Side-chain replacements in a minibinder against methylthioribulose-1-phosphate dehydratase

The starting design is a 71-residue minibinder that lays its first β-strand across a bacterial methylthioribulose-1-phosphate dehydratase. All statements about binding are inferred from computed structures, and nothing has been measured.

Target sequence: MENHGVVLGGTDMMDAYQRFETLEFCCRTIVNAGKLGKVKYLSDEQVASYVNHIPRNISHFMDVEYPSDERALRTEMVNIIRRSCDQGLMISTYGTVSVRWRNDDFLITPRDVARWDILPSDIVQIKNGMAEAGKTPSRSVALHQRIYQLNPHINSIICTQPVNLMAHAVSGTKFDVRTIPESWIFLQDVPSIPFGLIYNDVDNVAGMFHNNRVVMVENDSVFVTGDKLLNTFDYLEVAEFSANSLVMASAIGPLKPIGDKEIDDLRIAFNVG

Starting binder sequence: SKINYFLMDLDDFSDEELKSLLKDDPEARKIAEEFAEKFGLEVIAASSRNNVIVAAFKKDGRAFGAVAVKE

Predicted starting complex, target first:
Amino acid sequence: MENHGVVLGGTDMMDAYQRFETLEFCCRTIVNAGKLGKVKYLSDEQVASYVNHIPRNISHFMDVEYPSDERALRTEMVNIIRRSCDQGLMISTYGTVSVRWRNDDFLITPRDVARWDILPSDIVQIKNGMAEAGKTPSRSVALHQRIYQLNPHINSIICTQPVNLMAHAVSGTKFDVRTIPESWIFLQDVPSIPFGLIYNDVDNVAGMFHNNRVVMVENDSVFVTGDKLLNTFDYLEVAEFSANSLVMASAIGPLKPIGDKEIDDLRIAFNVG
Amino acid sequence: SKINYFLMDLDDFSDEELKSLLKDDPEARKIAEEFAEKFGLEVIAASSRNNVIVAAFKKDGRAFGAVAVKE
């Protein structure tokens, strides 16, 4: 931690602490995963694929315009990101938010900017598959683009690593939303996919969001999608609340999920597809 | 031989920052070096807390981290 005069300011100390918080998060996630079951290990093939992955370069465009609707979306994104940090849903420089703007163009969080400090000017405009010049978008930008291209009903995407959802993702324990009927109304079923597919099989993963609002990525993250940013954030909150409840309830015994008949009844009662 | 729950990008940290944050633990570093040899990585630093090992690695200009549970 660098000193900048007589006072070791809270900003310098907070920066050092926030950079380390990723490691503290990993430890907490493993402890919670132990409550659910045994921690699941990555295969040698998954590790090799990750460490040898060569990210695609993204082209940049220079003639960037910021009309009022685009600037309003940036402000809304920053508000949601800060609320996510306040609730522990995003930490450090991790966590990705994007919002569809026009057709398949969208706004997305940058790489390597702390989420607590993010400003509307840090948000990256993606137009025709290119990033606005001078900025680097989140590493998952290709998946975000493909989700928007294949799914006209989706207008926002959030990818985060909340502690209780990640406990399910690293333990191989099914995150079974059917044990909480009210949560199922918001989330629907939540499938899990293996580590690495969000980079290695973008088209198939993007297609899953045709019928799934939320997808767990084993040992990695959760992706949440919706018809607008606020609804997408609501789904994230319900998902982590549900995961927390399941972690806490696991000490009592097996939970009984609702069946297909009860799901069909909920679909009719709440006009859910 | 086991052992990762997360792999994460650490490109926003310098080697010096990672060494400072992780405070090399000789036992954890030995385990991290076995992992690193298997995948052609260089160990920057490794630390342990209870039975959890966190290590930072470098390969081809990239930095990344891994987390493991010690049995």

On that strand, binder Tyr5, Phe6 and Leu7 cover a largely nonpolar target surface that includes Cys26, Ile30, Val39, Leu42 and Tyr50, while binder Asp9 and Asp11 pair with target Arg139. Nearby, binder Lys38, Phe39 and Leu41 face the target helix carrying Asp44, Val47 and Val51. Each round modifies the baseline, meaning the best design so far, and is compared with it.

Round 1. The N4V, D11E, F13L variant is predicted to bind more strongly, and it becomes the baseline. Binder Asn4 only grazes the target, whereas Val4 forms a backbone hydrogen bond with target Leu42. Valine favors extended strands, which may support this pairing. Binder Glu11 keeps the salt bridge to target Arg139, although it approaches the like-charged Asp112. Binder Leu13 retains target Arg19 and adds Ala16. The individual contributions cannot be separated.

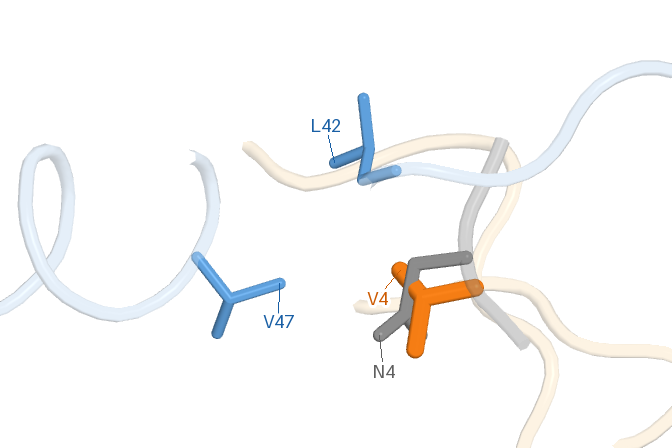
N4V beside target Leu42 and Val47, with the old side chain gray, the new one orange and target residues blue. Throughout, dashed lines are the polar contacts of just the one model drawn; the text follows the consensus of the predictions, so the two can differ.

Round 2. Introducing L7Q and E11H lowers predicted affinity, and the baseline stands. Binder Leu7 rests against target Leu42, Val47 and Tyr50; the polar Gln7 gives up this packing for a hydrogen bond to Tyr94. Binder His11 hydrogen-bonds to target Arg139 in place of the salt bridge. The pose shifts, and binder residue 3 takes over the backbone pairing with target Leu42. Lost nonpolar burial is a plausible cost.

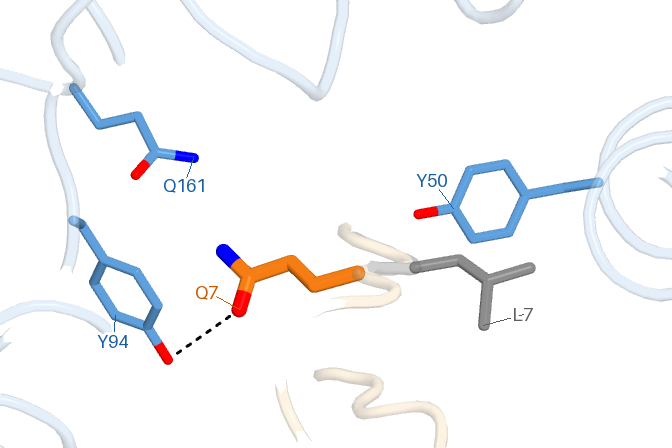
L7Q with target Tyr50, Tyr94 and Gln161, the old binder superposed on the new pose.

Round 3. With L7I, D9Y and F39M, modelled engagement with the target fades sharply, so the variant is set aside. Binder Ile7 keeps target Tyr50 but trades Leu42 and Val47 for Phe195. Binder Tyr9 lies against target Arg139 without the charge for a salt bridge, and loses the hydrogen bonds to Tyr50. Binder Met39 no longer reaches target Ala48. Either the lost polar anchoring or the reduced packing could account for the drop.

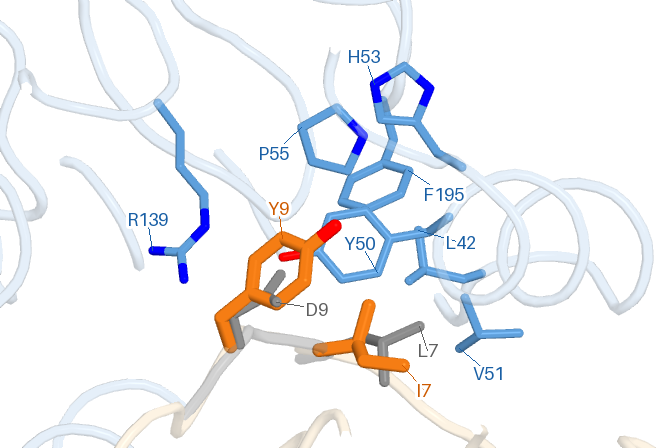
D9Y and L7I among target Leu42, Tyr50, Val51, His53, Pro55, Arg139 and Phe195.

Round 4. Where L41N and R49Y are made, computed affinity falls steeply, and the baseline is kept. In the baseline, binder Leu41 contacts target Val51, and binder Arg49 only brushes target Glu24. The variant cannot be placed reliably on the target, so there are no new contacts to interpret. Putting a polar amide opposite a valine is one possible cause.

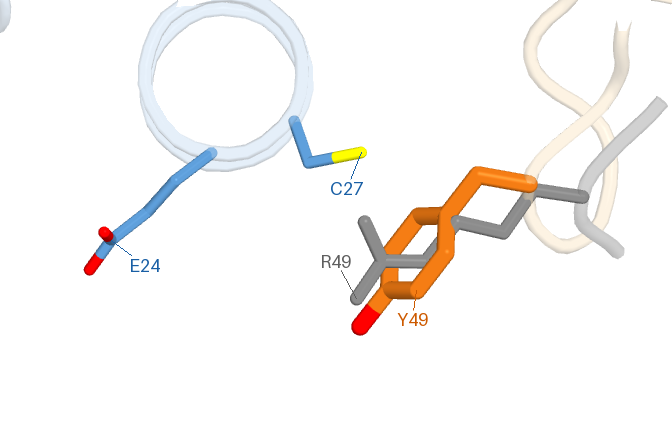
R49Y with target Glu24 and Cys27.

Round 5. The L7W, F39I variant is predicted to bind far less strongly and is not retained. Binder Trp7 leaves target Leu42, Val47 and Tyr50 for Cys26, Tyr94 and Gln161, suggesting that the indole is too large for the leucine site. The pose shifts, again passing the Leu42 pairing to binder residue 3. Binder Ile39 holds target Val47 but not Asp44 or Ala48, both of which the phenyl ring covers.

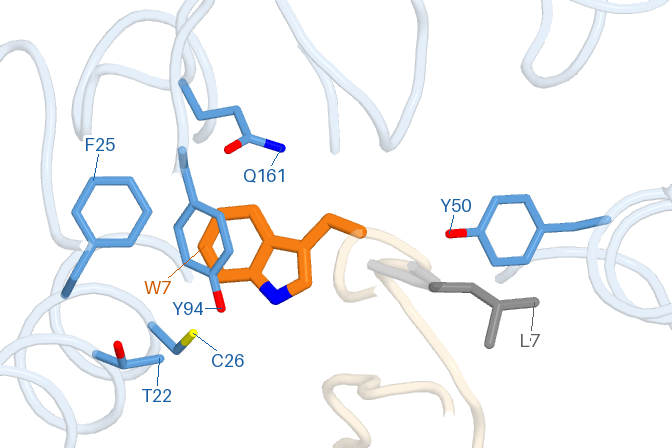
L7W with target Thr22, Phe25, Cys26, Tyr50, Tyr94 and Gln161, the old binder superposed on the new pose.

Round 6. Combining K38M and R49L reduces expected affinity, leaving the baseline in place. Binder Met38 cannot form the salt bridge that lysine makes with target Asp44. Binder Leu49 finds target Met13 but removes a positive charge near Glu24. Elsewhere, binder Glu11 exchanges its salt bridge to target Arg139 for a hydrogen bond to Ser92. Weaker charge complementarity overall may explain the result.

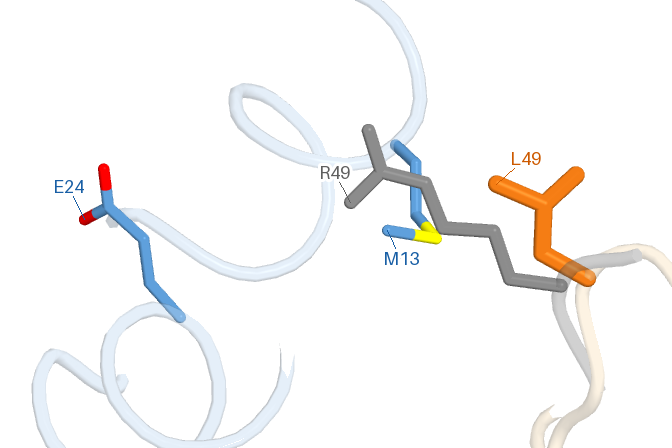
R49L with target Met13 and Glu24.

Round 7. With V4I and L22V, modelled engagement remains about steady, and the baseline is not replaced. Binder Ile4, β-branched like valine, preserves the backbone bond to target Leu42. Binder residue 22 goes from no stable contact to a glancing one with target Leu23. Binder Glu11 switches its salt bridge from target Arg139 to Arg19, so that particular pairing seems dispensable.

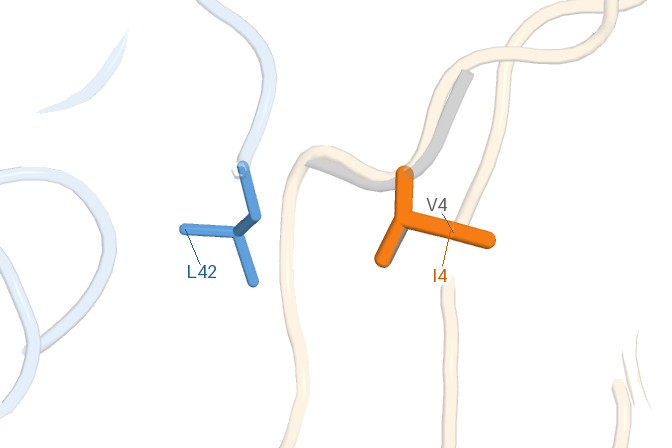
V4I beside target Leu42.

Round 8. Where Y5A and F6E are made, predicted affinity is roughly preserved, and the baseline stays. Binder Ala5 loses the tyrosine's packing on target Ile30, Val39, Lys40 and Tyr41 but keeps the backbone bond to Asn219. Binder Glu6 still touches target Cys26 and Val170, while losing Thr29, Ile30 and Asn219. Binder Val69 gains target Val39 and Tyr41, perhaps compensating in part. The contacts do not fully explain this tolerance.

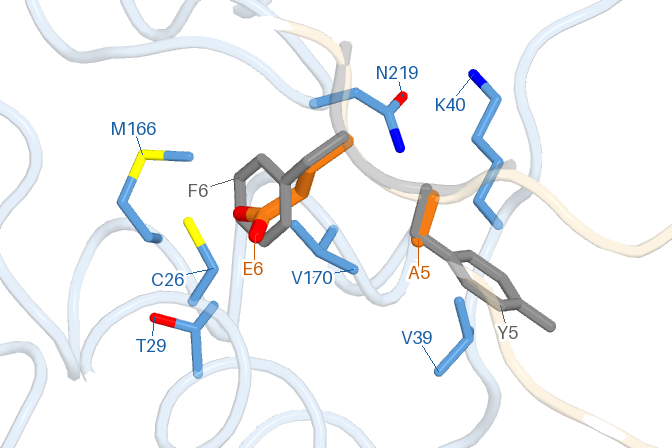
Y5A and F6E among target Cys26, Thr29, Val39, Lys40, Met166, Val170 and Asn219.

Round 9. The L7I, L21M, K38N variant is expected to bind about as strongly and is not carried forward. Binder Ile7 retains target Leu42 and Tyr50 and exchanges Val47 for Phe195. Binder Met21 contacts target Arg19 and Phe20 instead of Ala16, and binder Asn38 gives up the bridge to target Asp44. This suggests that L7I alone does not explain round 3, nor the lost Asp44 bridge alone round 6.

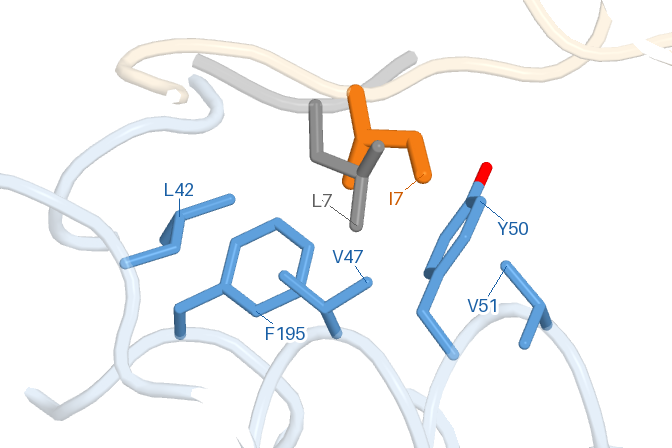
L7I among target Leu42, Val47, Tyr50, Val51 and Phe195.

Round 10. Together, V4D, F6L and E11D greatly lower modelled affinity, so the baseline holds. The pose shifts, and binder Asp4 sits against target Tyr41 without the backbone bond to Leu42. Binder Leu6 keeps only target Cys26, while binder Asp11 still pairs with target Arg139. Because position 6 tolerates glutamate in round 8, suspicion falls on aspartate at position 4, a poor strand former, although this replacement is not tested alone.

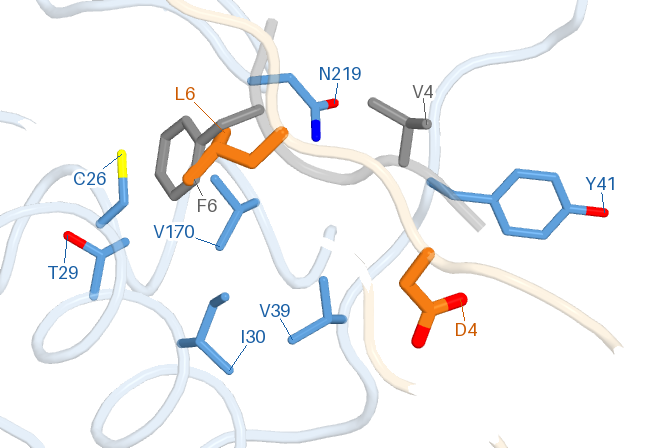
F6L and V4D among target Cys26, Thr29, Ile30, Val39, Tyr41, Val170 and Asn219.

Round 11. With I3A, E11Q and L41N, predicted engagement fades by a large margin, and the variant is dropped. Binder Ala3 still meets target Tyr41. The neutral binder Gln11 loses the salt bridge and only skims target Arg111, Asp112 and Arg139. Binder Asn41 all but loses target Val51. Both variants containing L41N fare poorly, consistent with a need for a nonpolar side chain there.

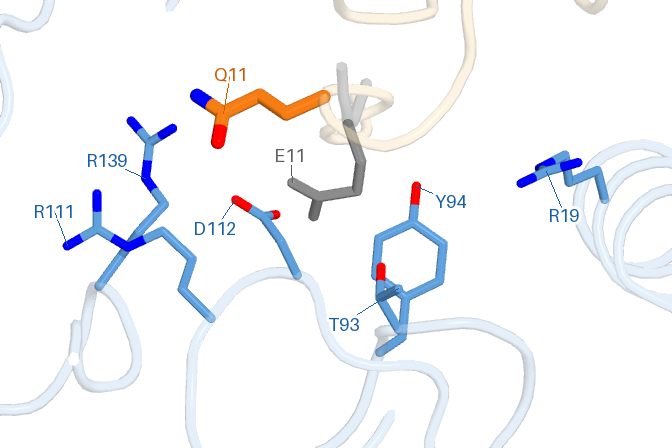
E11Q among target Arg19, Thr93, Tyr94, Arg111, Asp112 and Arg139.

Round 12. Where I3K and M8I are made, computed affinity climbs, giving a new baseline. Binder Lys3 keeps the contact with target Tyr41. Binder Met8 makes only marginal contacts, whereas Ile8 settles against target Tyr94 and Gln161. The pose shifts: binder Leu7 gains a backbone bond to target Gln161 and trades Val47 for Phe195, and binder Leu10 reaches target Tyr94. A better-seated strand may outweigh the hydrogen bonds that binder Asp9 loses.

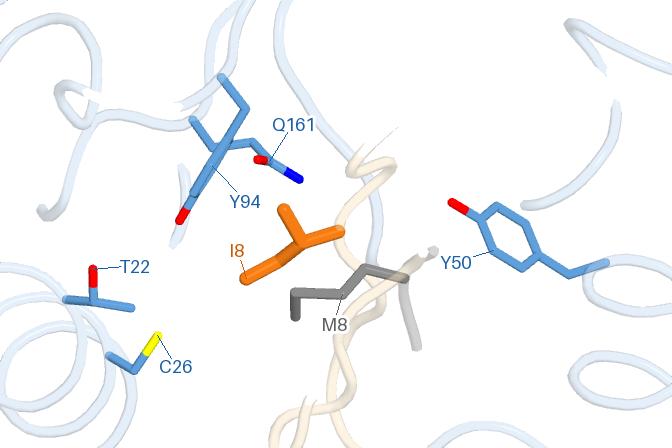
M8I with target Thr22, Cys26, Tyr50, Tyr94 and Gln161.

Round 13. The Y5W, L7P, R62Q variant is predicted to bind much less strongly, and the round 12 baseline remains. Binder Trp5 keeps most of the tyrosine's contacts. Binder Pro7 loses target Leu42 and, lacking an amide hydrogen, may distort the strand; neighboring Ile8 and Asp9 also lose contacts, with target Gln161 and Tyr50 respectively. Binder Gln62 relieves a like-charge approach to target Arg139 but forfeits arginine's hydrogen bonds to the backbone of Tyr50 and His53.

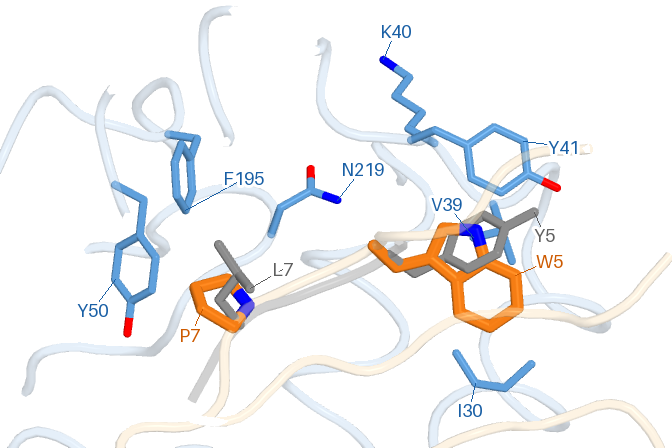
Y5W and L7P among target Ile30, Val39, Lys40, Tyr41, Tyr50, Phe195 and Asn219.

Round 14. Introducing Y5V and V69I raises predicted affinity, and both replacements are kept. Binder Val5 trades target Lys40 for Val170 while retaining Ile30, Val39, Tyr41 and the backbone bond to Asn219. Binder Ile69 extends from target Ile30 to Val39 and Tyr41. As in round 8, a smaller residue 5 seems to let residue 69 share this patch. Binder Leu7 also returns from target Phe195 to Val47, and binder Arg49 gains a salt bridge to target Glu24.

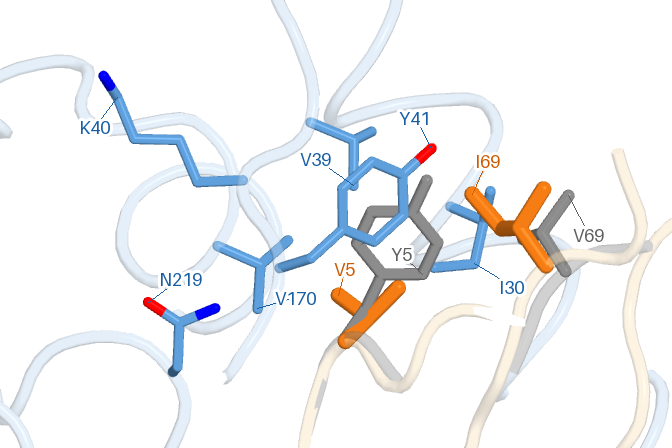
Y5V and V69I among target Ile30, Val39, Lys40, Tyr41, Val170 and Asn219.

The round 14 design is the best overall, carrying I3K, N4V, Y5V, M8I, D11E, F13L and V69I. Its interface is modelled with confidence, and it is predicted to bind far better than the starting design.

Final binder sequence: SKKVVFLIDLEDLSDEELKSLLKDDPEARKIAEEFAEKFGLEVIAASSRNNVIVAAFKKDGRAFGAVAIKE

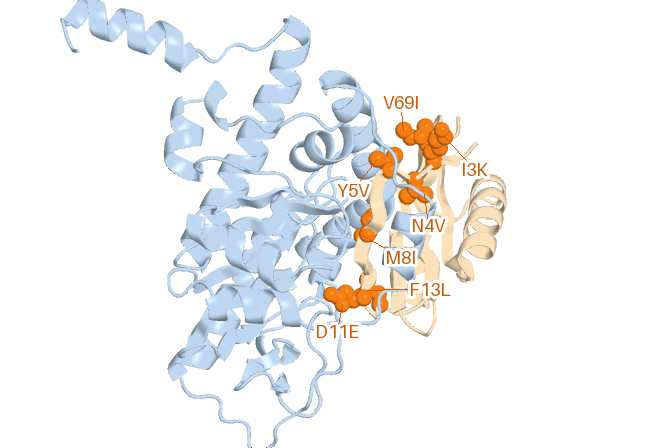
The final complex, with the target pale blue, the binder pale orange and side chains that differ from the start as orange spheres.

Against this target, the predictions favor a first strand whose backbone bonds to target Leu42, Asn219, Gln161 and Tyr50. They favor β-branched nonpolar residues at binder positions 4, 5 and 8, leucine or isoleucine at 7, and isoleucine at 69 beside target Ile30, Val39 and Tyr41. Binder Phe39 and Leu41 are best kept over target Val47, Ala48 and Val51. Around this core, the favored designs place acidic binder residues 9, 11 and 12 near target Arg111 and Arg139, binder Arg49 opposite target Glu24, and binder Arg62 against the backbone of target His53. Binder positions 6 and 38 appear more forgiving.

The predictions disfavor variants with aspartate at binder position 4, glutamine, tryptophan or proline at 7, tyrosine at 9, methionine or isoleucine at 39, asparagine at 41, or uncharged residues at 11, 49 or 62. Every replacement is tested alongside others, so these preferences remain inferences from combinations.